Side-chain preferences of a minibinder against a Vibrio DUF4154 domain-containing protein

A loop tyrosine, surrounded by side chains from two binder helices, was the most distinctive residue of the modelled site on the DUF4154 domain-containing protein from Vibrio.

Target sequence: MRQSRLSAKLLCRVALFWGVYCLAAPAWPKYSDEDLKAVYLYRFASLADWQSTPLAQQKTRYCGEFNSVIAERLKAIVETQPDAATFSYLEEVDPQESCHLVFVESNPQTALPTLQLRYPHALLVGNGEKFVRLGGMIAFIKVNNRILPLISRKHVEPSQIRLRAQLLSIAQLYEEPTQ

Starting minibinder, 77 residues: NEEEEEEIEERMRRRIRRLIREVIRRLAERARRGRHDFRDYFMRYLVQIADEIEDMDERELEQAIQLLEAMLWALED

The two are predicted to dock like this:
């Protein structure tokens, strides 16, 4: 009598049992910084005004990178209100189309010059003070273990986007070092 | 001290319960005006926070407060 036959039958039954449990696993992990940032990103564009730009009267387009967890969370929010806004992966935006908000996690030194040229009327959003220092408009920073938007009003001005006071009220304002 | 830390955490839990009620209130007010954005998305997190609140450590309590405050901000008109 080979013991391997009994072990194989037991392992097969256990695998089938646990396979059912795995298929029933919750869809979402615990709430995280990515969820918070996605809520912020969605609201940023709703608290901005493109009336003075060529994007006026257009349905809001959020754009994010492939493989960004934050962008996937934002996509999920945007898709609950398809009449108000759309989401596009930045890698798939047609050359003739634009974005109202662009969120990137790639290196700001290499990404920002291209984005600024390509999307002169988009809110350019990233992570970390370096993103804003190098010309980005809004970045998520952590202050006393809280995530806050850091906003450079100077960097927003060329885009002709106007930010509502409600957004500015929760933000830290970026000030460039004086000479 | 341990007694002071327990008081801080209990204050945070009371704050979280108030924030949850306010988020629900604002969602209901928006629904009466025909606005249903965020509702299903936020409700998942509200249920999860309510289920876990008694077992959260101080860091988790801080994260929950921050998320709830962002939800309230996002629901402002």
């Amino acid at each position: 009598m080979r013991q391997s036959r009994l072990s194989a039958k037991l392992l097969c039954r256990v695998a089938l049992f646990w396979g059912v449990y795995c298929l029933a696993a919750p869809a979402w992990p615990k709430y995280s910084d990515e969820d918070l940032k996605a809520v912020y990103l969605y609201r940023f564009a709703s608290l901005a005004d493109w009336q003075s730009t060529p994007l006026a009267q257009q349905k809001t387009r959020y754009c994010g990178e492939f493989n960004s967890v934050i962008a996937e969370r934002l996509k999920a929010i945007v898709e609950t209100q398809p009449d108000a806004a759309t989401f596009s992966y930045l890698e798939e935006v047609d050359p003739q189309e634009s974005c109202h908000l662009v969120f990137v996690e790639s290196n700001p030194q290499t990404a920002l010059p291209t984005l600024q040229l390509r999307y002169p009327h988009a809110l350019l959003v990233g992570n970390g003070e370096k993103f804003v220092r190098l010309g980005g408009m809004i970045a998520f920073i952590k202050v006393n273990n809280r995530i806050l938007p850091l906003i450079s009003r100077k960097h927003v001005e060329p885009s002709q986007i106007r930010l509502r006071a409600q957004l500015l009220s929760i933000a830290q304002l970026y000030e460039e070092p004086t000479q | 001290n341990e007694e002071e830390e327990e008081e801080i955490e209990e204050r945070m839990r009371r704050r979280i319960r108030r924030l949850i009620r306010e988020v629900i209130r604002r969602l209901a007010e928006r629904a009466r005006r025909g606005r249903h954005d965020f509702r299903d998305y936020f409700m998942r997190y509200l249920v999860q926070i309510a289920d876990e609140i008694e077992d959260m450590d101080e860091r988790e309590l801080e994260q929950a407060i921050q998320l709830l405050e962002a939800m309230l901000w996002a629901l402002e008109d």

Structures and binding changes alike were predicted by computation, not measured in the laboratory.

Beyond that tyrosine, Tyr31, the target presented a helical surface running from Asp35 to Leu47, flanked by Ile77 and Gln81 on one side and a strand bearing Arg146 and Ile147 on the other. The binder met it mainly through helices 2 and 3 and the loop preceding helix 2. At each step, a script introduced mutations into the parent, meaning the best design so far.

1. A74L enlarged an alanine in helix 3 that only grazed target Val39 and Arg43. Following this mutation, the complex was predicted to be more stable, and the variant became the parent. Leu74 packed against target Val39 and Tyr42, probably covering a hydrophobic patch that a methyl group could scarcely reach.

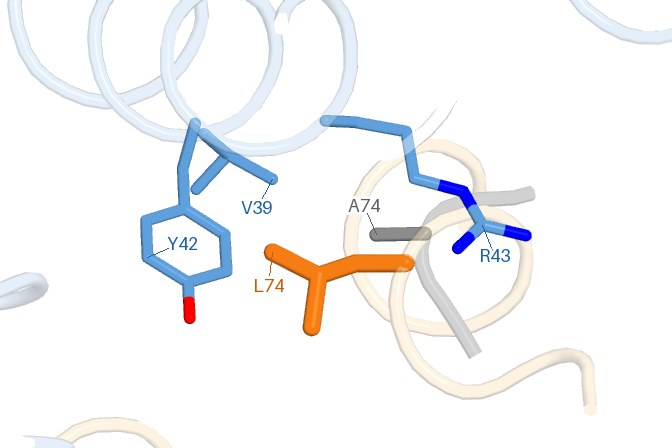
A74L beside target Val39, Tyr42 and Arg43, with the old side chain in gray, the new one in orange and target residues in blue. Each close-up shows one of several predicted models, with close polar atoms joined by dashes; only those that persist from model to model count as bonds in the text.

2. A70M+D77S changed Ala70 of helix 3, which rested on target Val39 and Tyr40, and the terminal Asp77, which brushed target Arg43. The computed verdict was a loss, and the parent stood. Met70 kept the same partners and Ser77 hydrogen-bonded to Arg43, but binder Trp73 lost target Phe44 and Leu167. The bulkier methionine may have propped the helix away, although it was not tested alone.

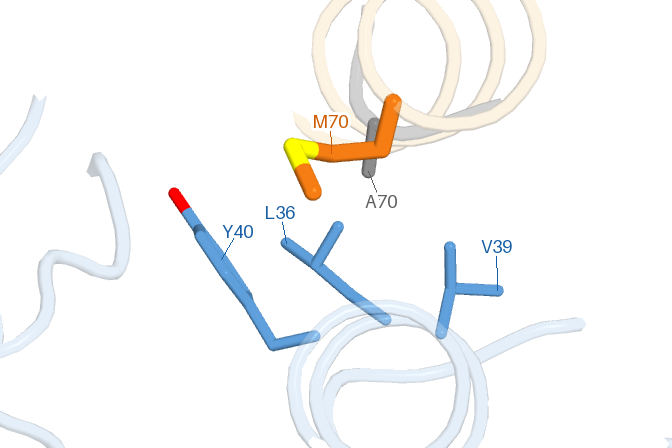
A70M beside target Leu36, Val39 and Tyr40.

3. L67F replaced a helix 3 leucine lying against target Tyr31 and Asp35. With phenylalanine in place, predicted binding rose, and the mutation was kept. The ring retained both partners and added target Leu36 and Val39, suggesting that it filled the space between the target's loop and helix more completely.

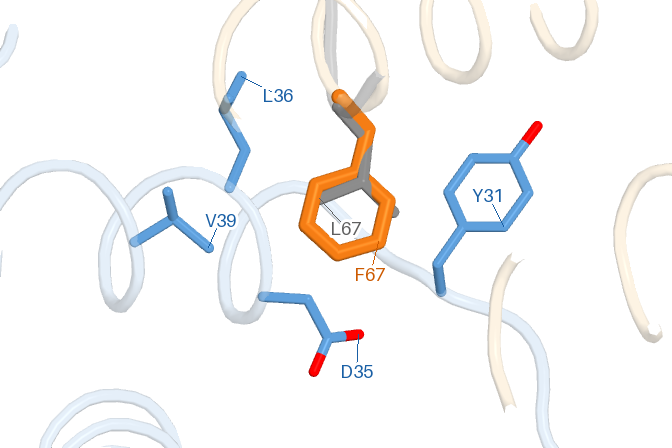
L67F among target Tyr31, Asp35, Leu36 and Val39.

4. F42G+L74R altered Phe42 of helix 2, in marginal contact with target Val39, and Leu74, seated on target Val39, Tyr42 and Arg43. The modelled complex was far less stable, and the pair was discarded. The variant could not be placed reliably, so its contacts were unknown. Arginine may have brought charge onto a hydrophobic patch, or glycine may have destabilized helix 2.

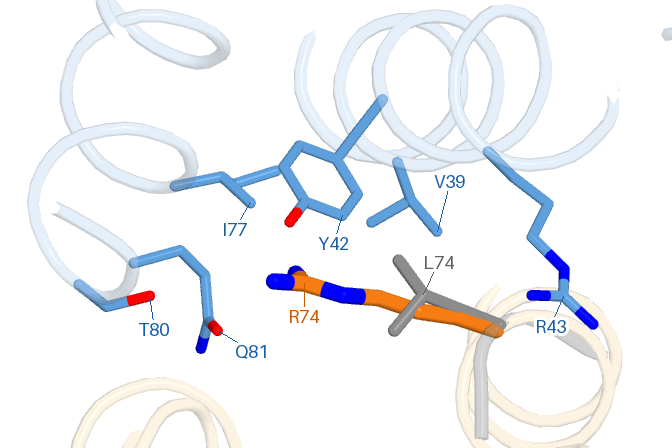
L74R, laid onto the parent's pose, with target Val39, Tyr42, Arg43, Ile77, Thr80 and Gln81.

5. E60K reversed the charge of a helix 3 glutamate that formed a salt bridge with target Lys30 and a backbone hydrogen bond to target Tyr31. The predicted effect was neutral, leaving the parent unchanged. Lys60 made neither interaction and only skimmed Tyr31, so the bridge probably contributed little, as is common where water competes for charged groups.

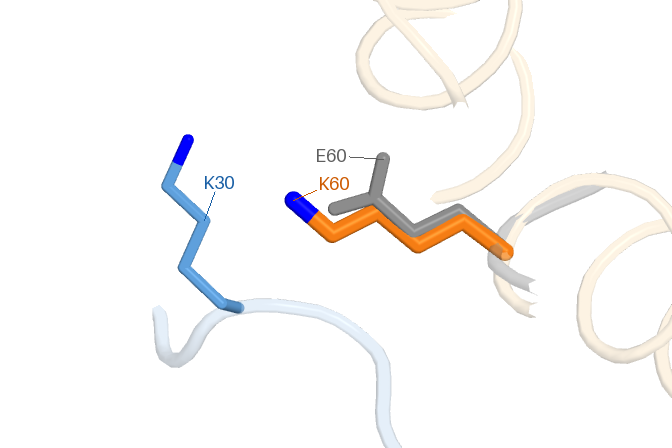
E60K beside target Lys30.

6. Q48P replaced a helix 2 glutamine that leaned on target Lys30 and hydrogen-bonded to the backbone of target Pro29 and Tyr31. With proline in place, predicted binding stayed level, and the parent was retained. Pro48 had no persistent contact with the target, which suggested that the glutamine's bonds were dispensable.

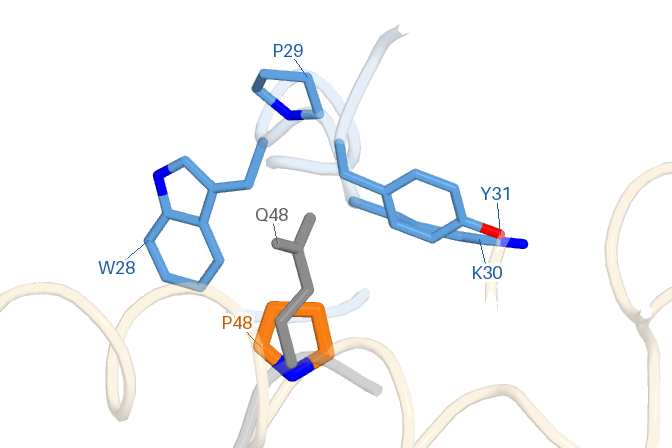
Q48P beside target Trp28, Pro29, Lys30 and Tyr31.

7. M12L+M43T exchanged methionines in helices 1 and 2, neither of which consistently touched the target. Following these mutations, the modelled complex was about equally stable, and neither was kept. The new side chains also stayed clear of the interface, the likely reason for the lack of effect.

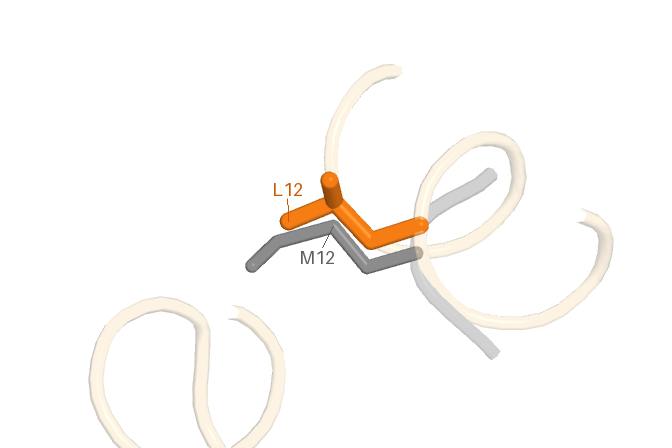
M12L, with no target residue near enough to be drawn.

8. Y45W+E60K+Q63I+M71Q spanned helices 2 and 3. Tyr45 had packed against target Tyr31 and hydrogen-bonded to target Asp35, while Glu60 paired with target Lys30, Gln63 bonded to target Asp33 and Met71 grazed target Val39. The computed verdict was a large loss, and the set was rejected. Trp45 and Ile63 both lay against Tyr31 and Gln71 remained marginal, but the polar links to Asp35, Lys30 and Asp33 were gone. Since E60K alone had been neutral, the cost probably arose from the other mutations or their combination.

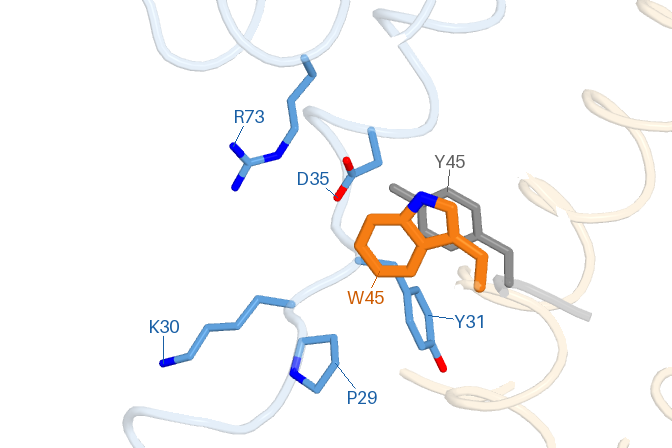
Y45W among target Pro29, Lys30, Tyr31, Asp35 and Arg73.

9. Q66N shortened a helix 3 glutamine that contacted target Leu36 and Arg146 and hydrogen-bonded to the backbone of target Asn145 and Ile147. With asparagine in place, predicted binding fell sharply, so glutamine stayed. Asn66 engaged only Arg146, through packing and a hydrogen bond. Being one methylene shorter, it apparently reached the target backbone less readily in this setting.

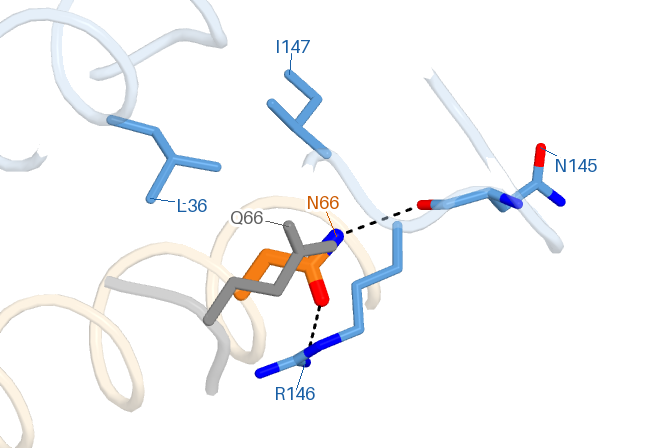
Q66N beside target Leu36, Asn145, Arg146 and Ile147.

10. D40P+Y45F+R59E+Q66N repeated that shortening while changing Asp40, which had no regular partner, Tyr45, bonded to target Asp35, and Arg59, which brushed target Asn145. The complex was predicted to be less stable, and the parent stood. Phe45 lacked the hydroxyl needed to bond to Asp35, while Pro40 and Glu59 added no contacts. Here Asn66 did retain target Leu36 and Ile147, so the accompanying mutations may have shifted the binder enough to offset part of its shorter reach.

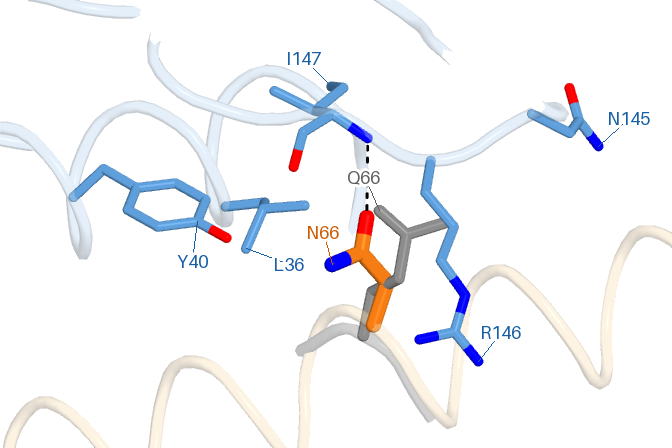
Q66N with target Leu36, Tyr40, Asn145, Arg146 and Ile147.

11. Y41L+E62Q+Q66E+D77Y altered Tyr41, which lay on target Ile77; Glu62, paired with target Arg146; Gln66, bonded to the target backbone; and Asp77, at the fringe of target Arg43 and Gln166. The predicted result was a large loss, and none was adopted. Leu41 kept Ile77, Tyr77 remained peripheral, and Glu66 took over the salt bridge to Arg146 but made no backbone bonds. A carboxylate cannot donate hydrogen bonds as an amide does, which may explain part of the loss.

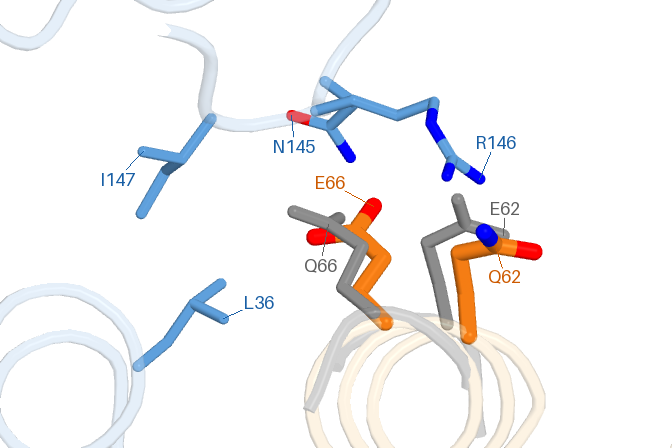
Q66E+E62Q near target Leu36, Asn145, Arg146 and Ile147.

12. R44P+I65T replaced Arg44 of helix 2, which had no lasting target contact in the parent, and Ile65 of helix 3, which grazed target Arg146. With both in place, predicted binding rose, and both were carried forward. Pro44 met target Trp28, Thr65 had no regular partner, and binder Phe42 settled onto target Val39. Proline rings often stack well on tryptophan, but the contributions of the two mutations were not separated.

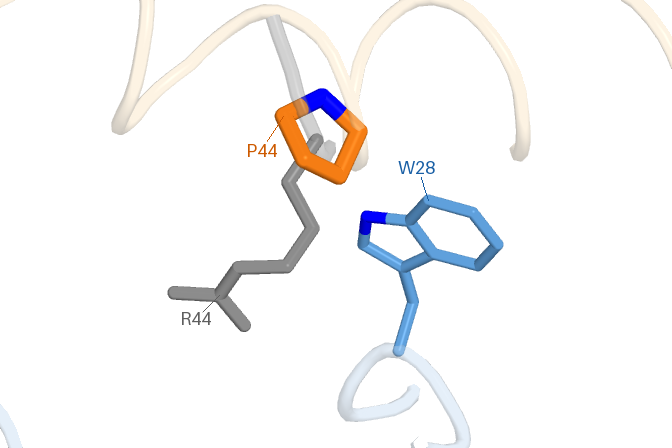
R44P beside target Trp28.

13. D40P, now alone, replaced an aspartate early in helix 2 that made no sustained contact with the target. Following the mutation, the modelled complex was more stable, and this variant became the parent. Pro40 likewise had no regular partner, so the contacts did not explain the gain. Proline is well suited to the first turn of a helix and may have stiffened the junction with the preceding loop.

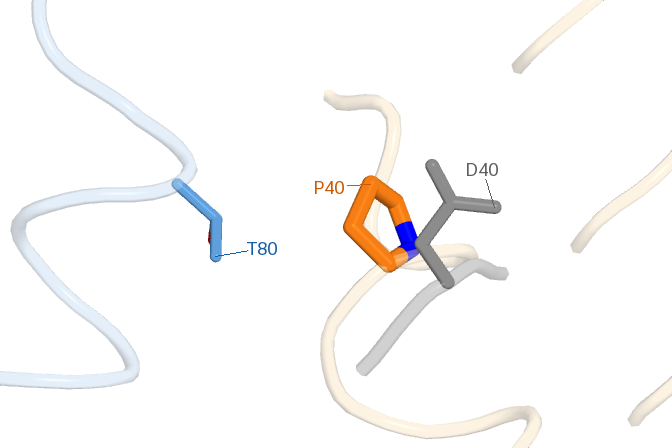
D40P near target Thr80.

14. F67I exchanged the helix 3 ring that lay against target Tyr31, Asp35 and Leu36 for a branched aliphatic chain. The computed verdict was a loss, and phenylalanine remained. Ile67 kept Tyr31 and Asp35 but missed Leu36, as the original leucine had, supporting the inference that this space suited a larger, aromatic side chain.

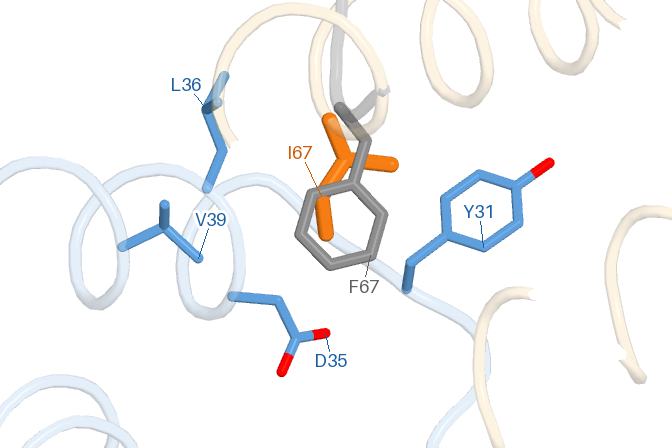
F67I among target Tyr31, Asp35, Leu36 and Val39.

15. D37A+F38Y+E60D+L74S affected two regions. In the binder's loop, Asp37 had bonded through its backbone to target Gln81, and Phe38 rested on target Tyr42, Ile77 and Gln81. In helix 3, Glu60 paired with target Lys30, and Leu74 covered target Val39 and Tyr42. With these mutations in place, predicted binding fell steeply, and the parent was kept. Ala37 and Tyr38 still met the target, but Asp60 lost the bridge and Ser74 touched only target Arg43. Uncovering the hydrophobic patch was a plausible cause, consistent with step 1 but not isolated here.

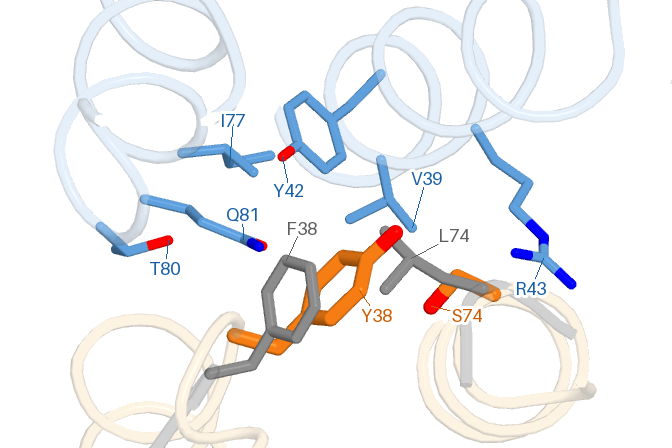
F38Y+L74S with target Val39, Tyr42, Arg43, Ile77, Thr80 and Gln81.

16. Q63K replaced a helix 3 glutamine that by then only skimmed target Tyr31 and Asp33. The complex was predicted to be about as stable as before, and the mutation was not adopted. Lys63 lay against Tyr31 and formed a salt bridge with Asp33, whose benefit was perhaps cancelled by the cost of desolvating and ordering a flexible, charged chain.

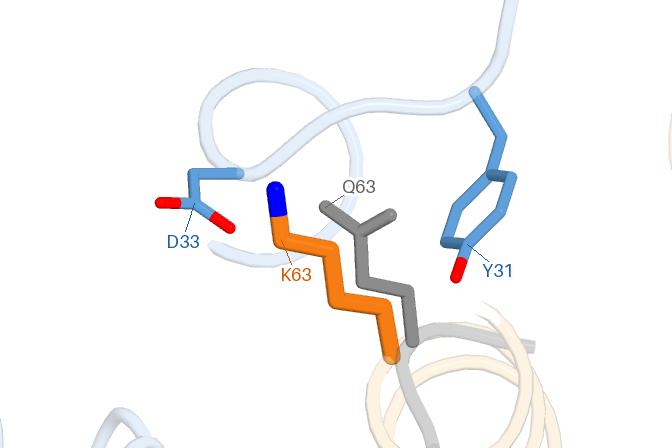
Q63K beside target Tyr31 and Asp33.

17. I24E+H36Q+D37S+Q63K combined that lysine with changes to Ile24, off the interface in helix 1, and to two loop residues: His36, which brushed target Gln81, and Asp37, whose backbone bonded to it. The computed verdict was a gain, and all four entered the parent. Gln36 packed along target Gln81, Pro82 and Asp83, hydrogen-bonding to the first and last, while Ser37 kept the backbone bond and binder Arg30 gained a bond to Gln81. Glu24 and Lys63 made little or no contact, so a closer fit between the loops was the likeliest explanation, though no single mutation could be credited.

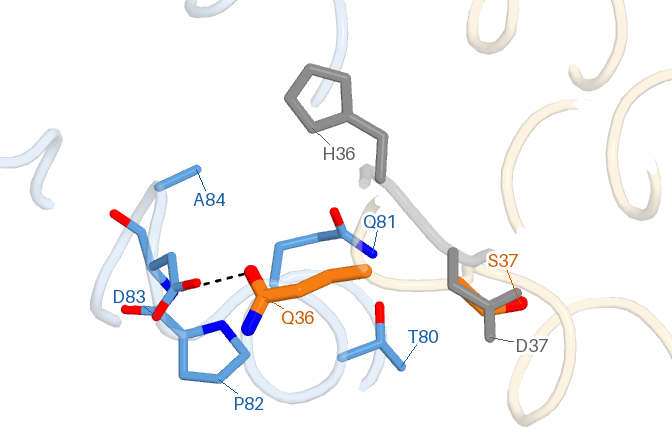
H36Q+D37S along target Thr80, Gln81, Pro82, Asp83 and Ala84.

18. Y45T+W73E replaced two aromatic residues: Tyr45, which engaged target Tyr31 and Asp35, and Trp73 of helix 3, lodged among target Tyr40, Arg43, Phe44, Leu47, Leu167 and Ile170. With both mutations in place, predicted binding fell sharply, and the variant was dropped. Thr45 retained only Tyr31, and Glu73 only a backbone hydrogen bond to Arg43. Emptying a largely hydrophobic pocket was probably costly, although the lost bond to Asp35 may also have mattered.

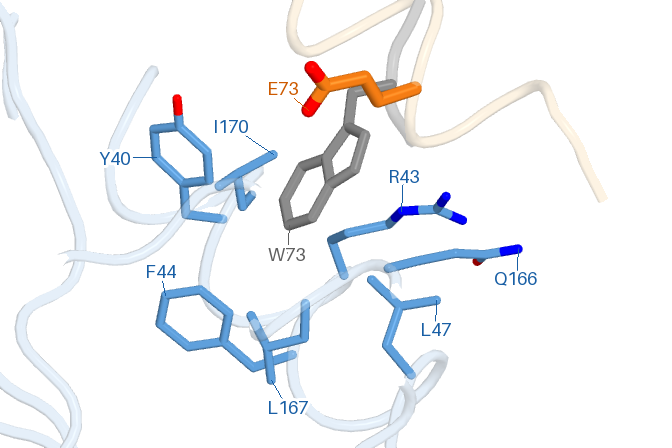
W73E with target Tyr40, Arg43, Phe44, Leu47, Gln166, Leu167 and Ile170.

The best design came from step 17. It carried I24E+H36Q+D37S+D40P+R44P+Q63K+I65T+L67F+A74L and was predicted to bind far better than the starting design, with a confidently modelled interface.

Final sequence: NEEEEEEIEERMRRRIRRLIREVERRLAERARRGRQSFRPYFMPYLVQIADEIEDMDERELEKATQFLEAMLWLLED

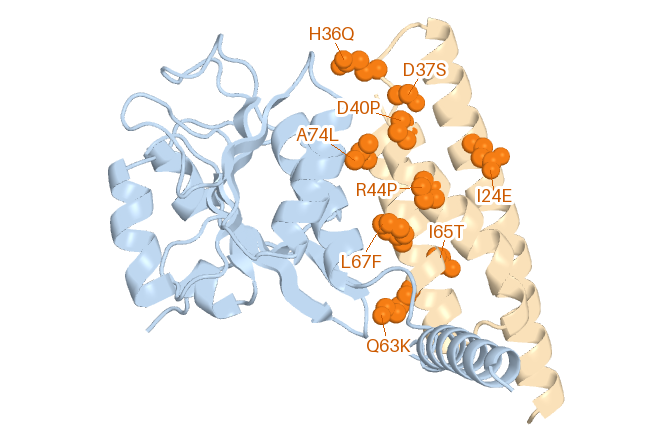
The whole final complex, with the target in pale blue, the binder in pale orange and side chains that differ from the start as orange spheres.

Overall, the predictions favored a hydrophobic face on binder helix 3: phenylalanine at position 67 between target Tyr31 and Leu36, leucine at 74 over target Val39 and Tyr42, and tryptophan at 73 in the pocket lined by target Phe44 and Leu167. The first two preferences rested on single mutations, as did that for glutamine at 66, whose amide reached the backbone of target Ile147. Support for binder Trp73, for a small residue at 70 and for Tyr45, with its bond to target Asp35, came only from combined mutations.

Around this core, the predictions favored proline at binder position 40 and, less certainly, proline at 44 and a polar loop with Gln36 lying along target Gln81 to Asp83. Making or breaking peripheral salt bridges to target Lys30 and Asp33 had little computed effect. The changes to avoid were those that accompanied predicted losses: shortening or charging binder Gln66, crowding position 70, replacing the aromatic residues at 45, 67 and 73, and placing polar or charged side chains at 73 or 74, where the target offered mainly hydrophobic surface.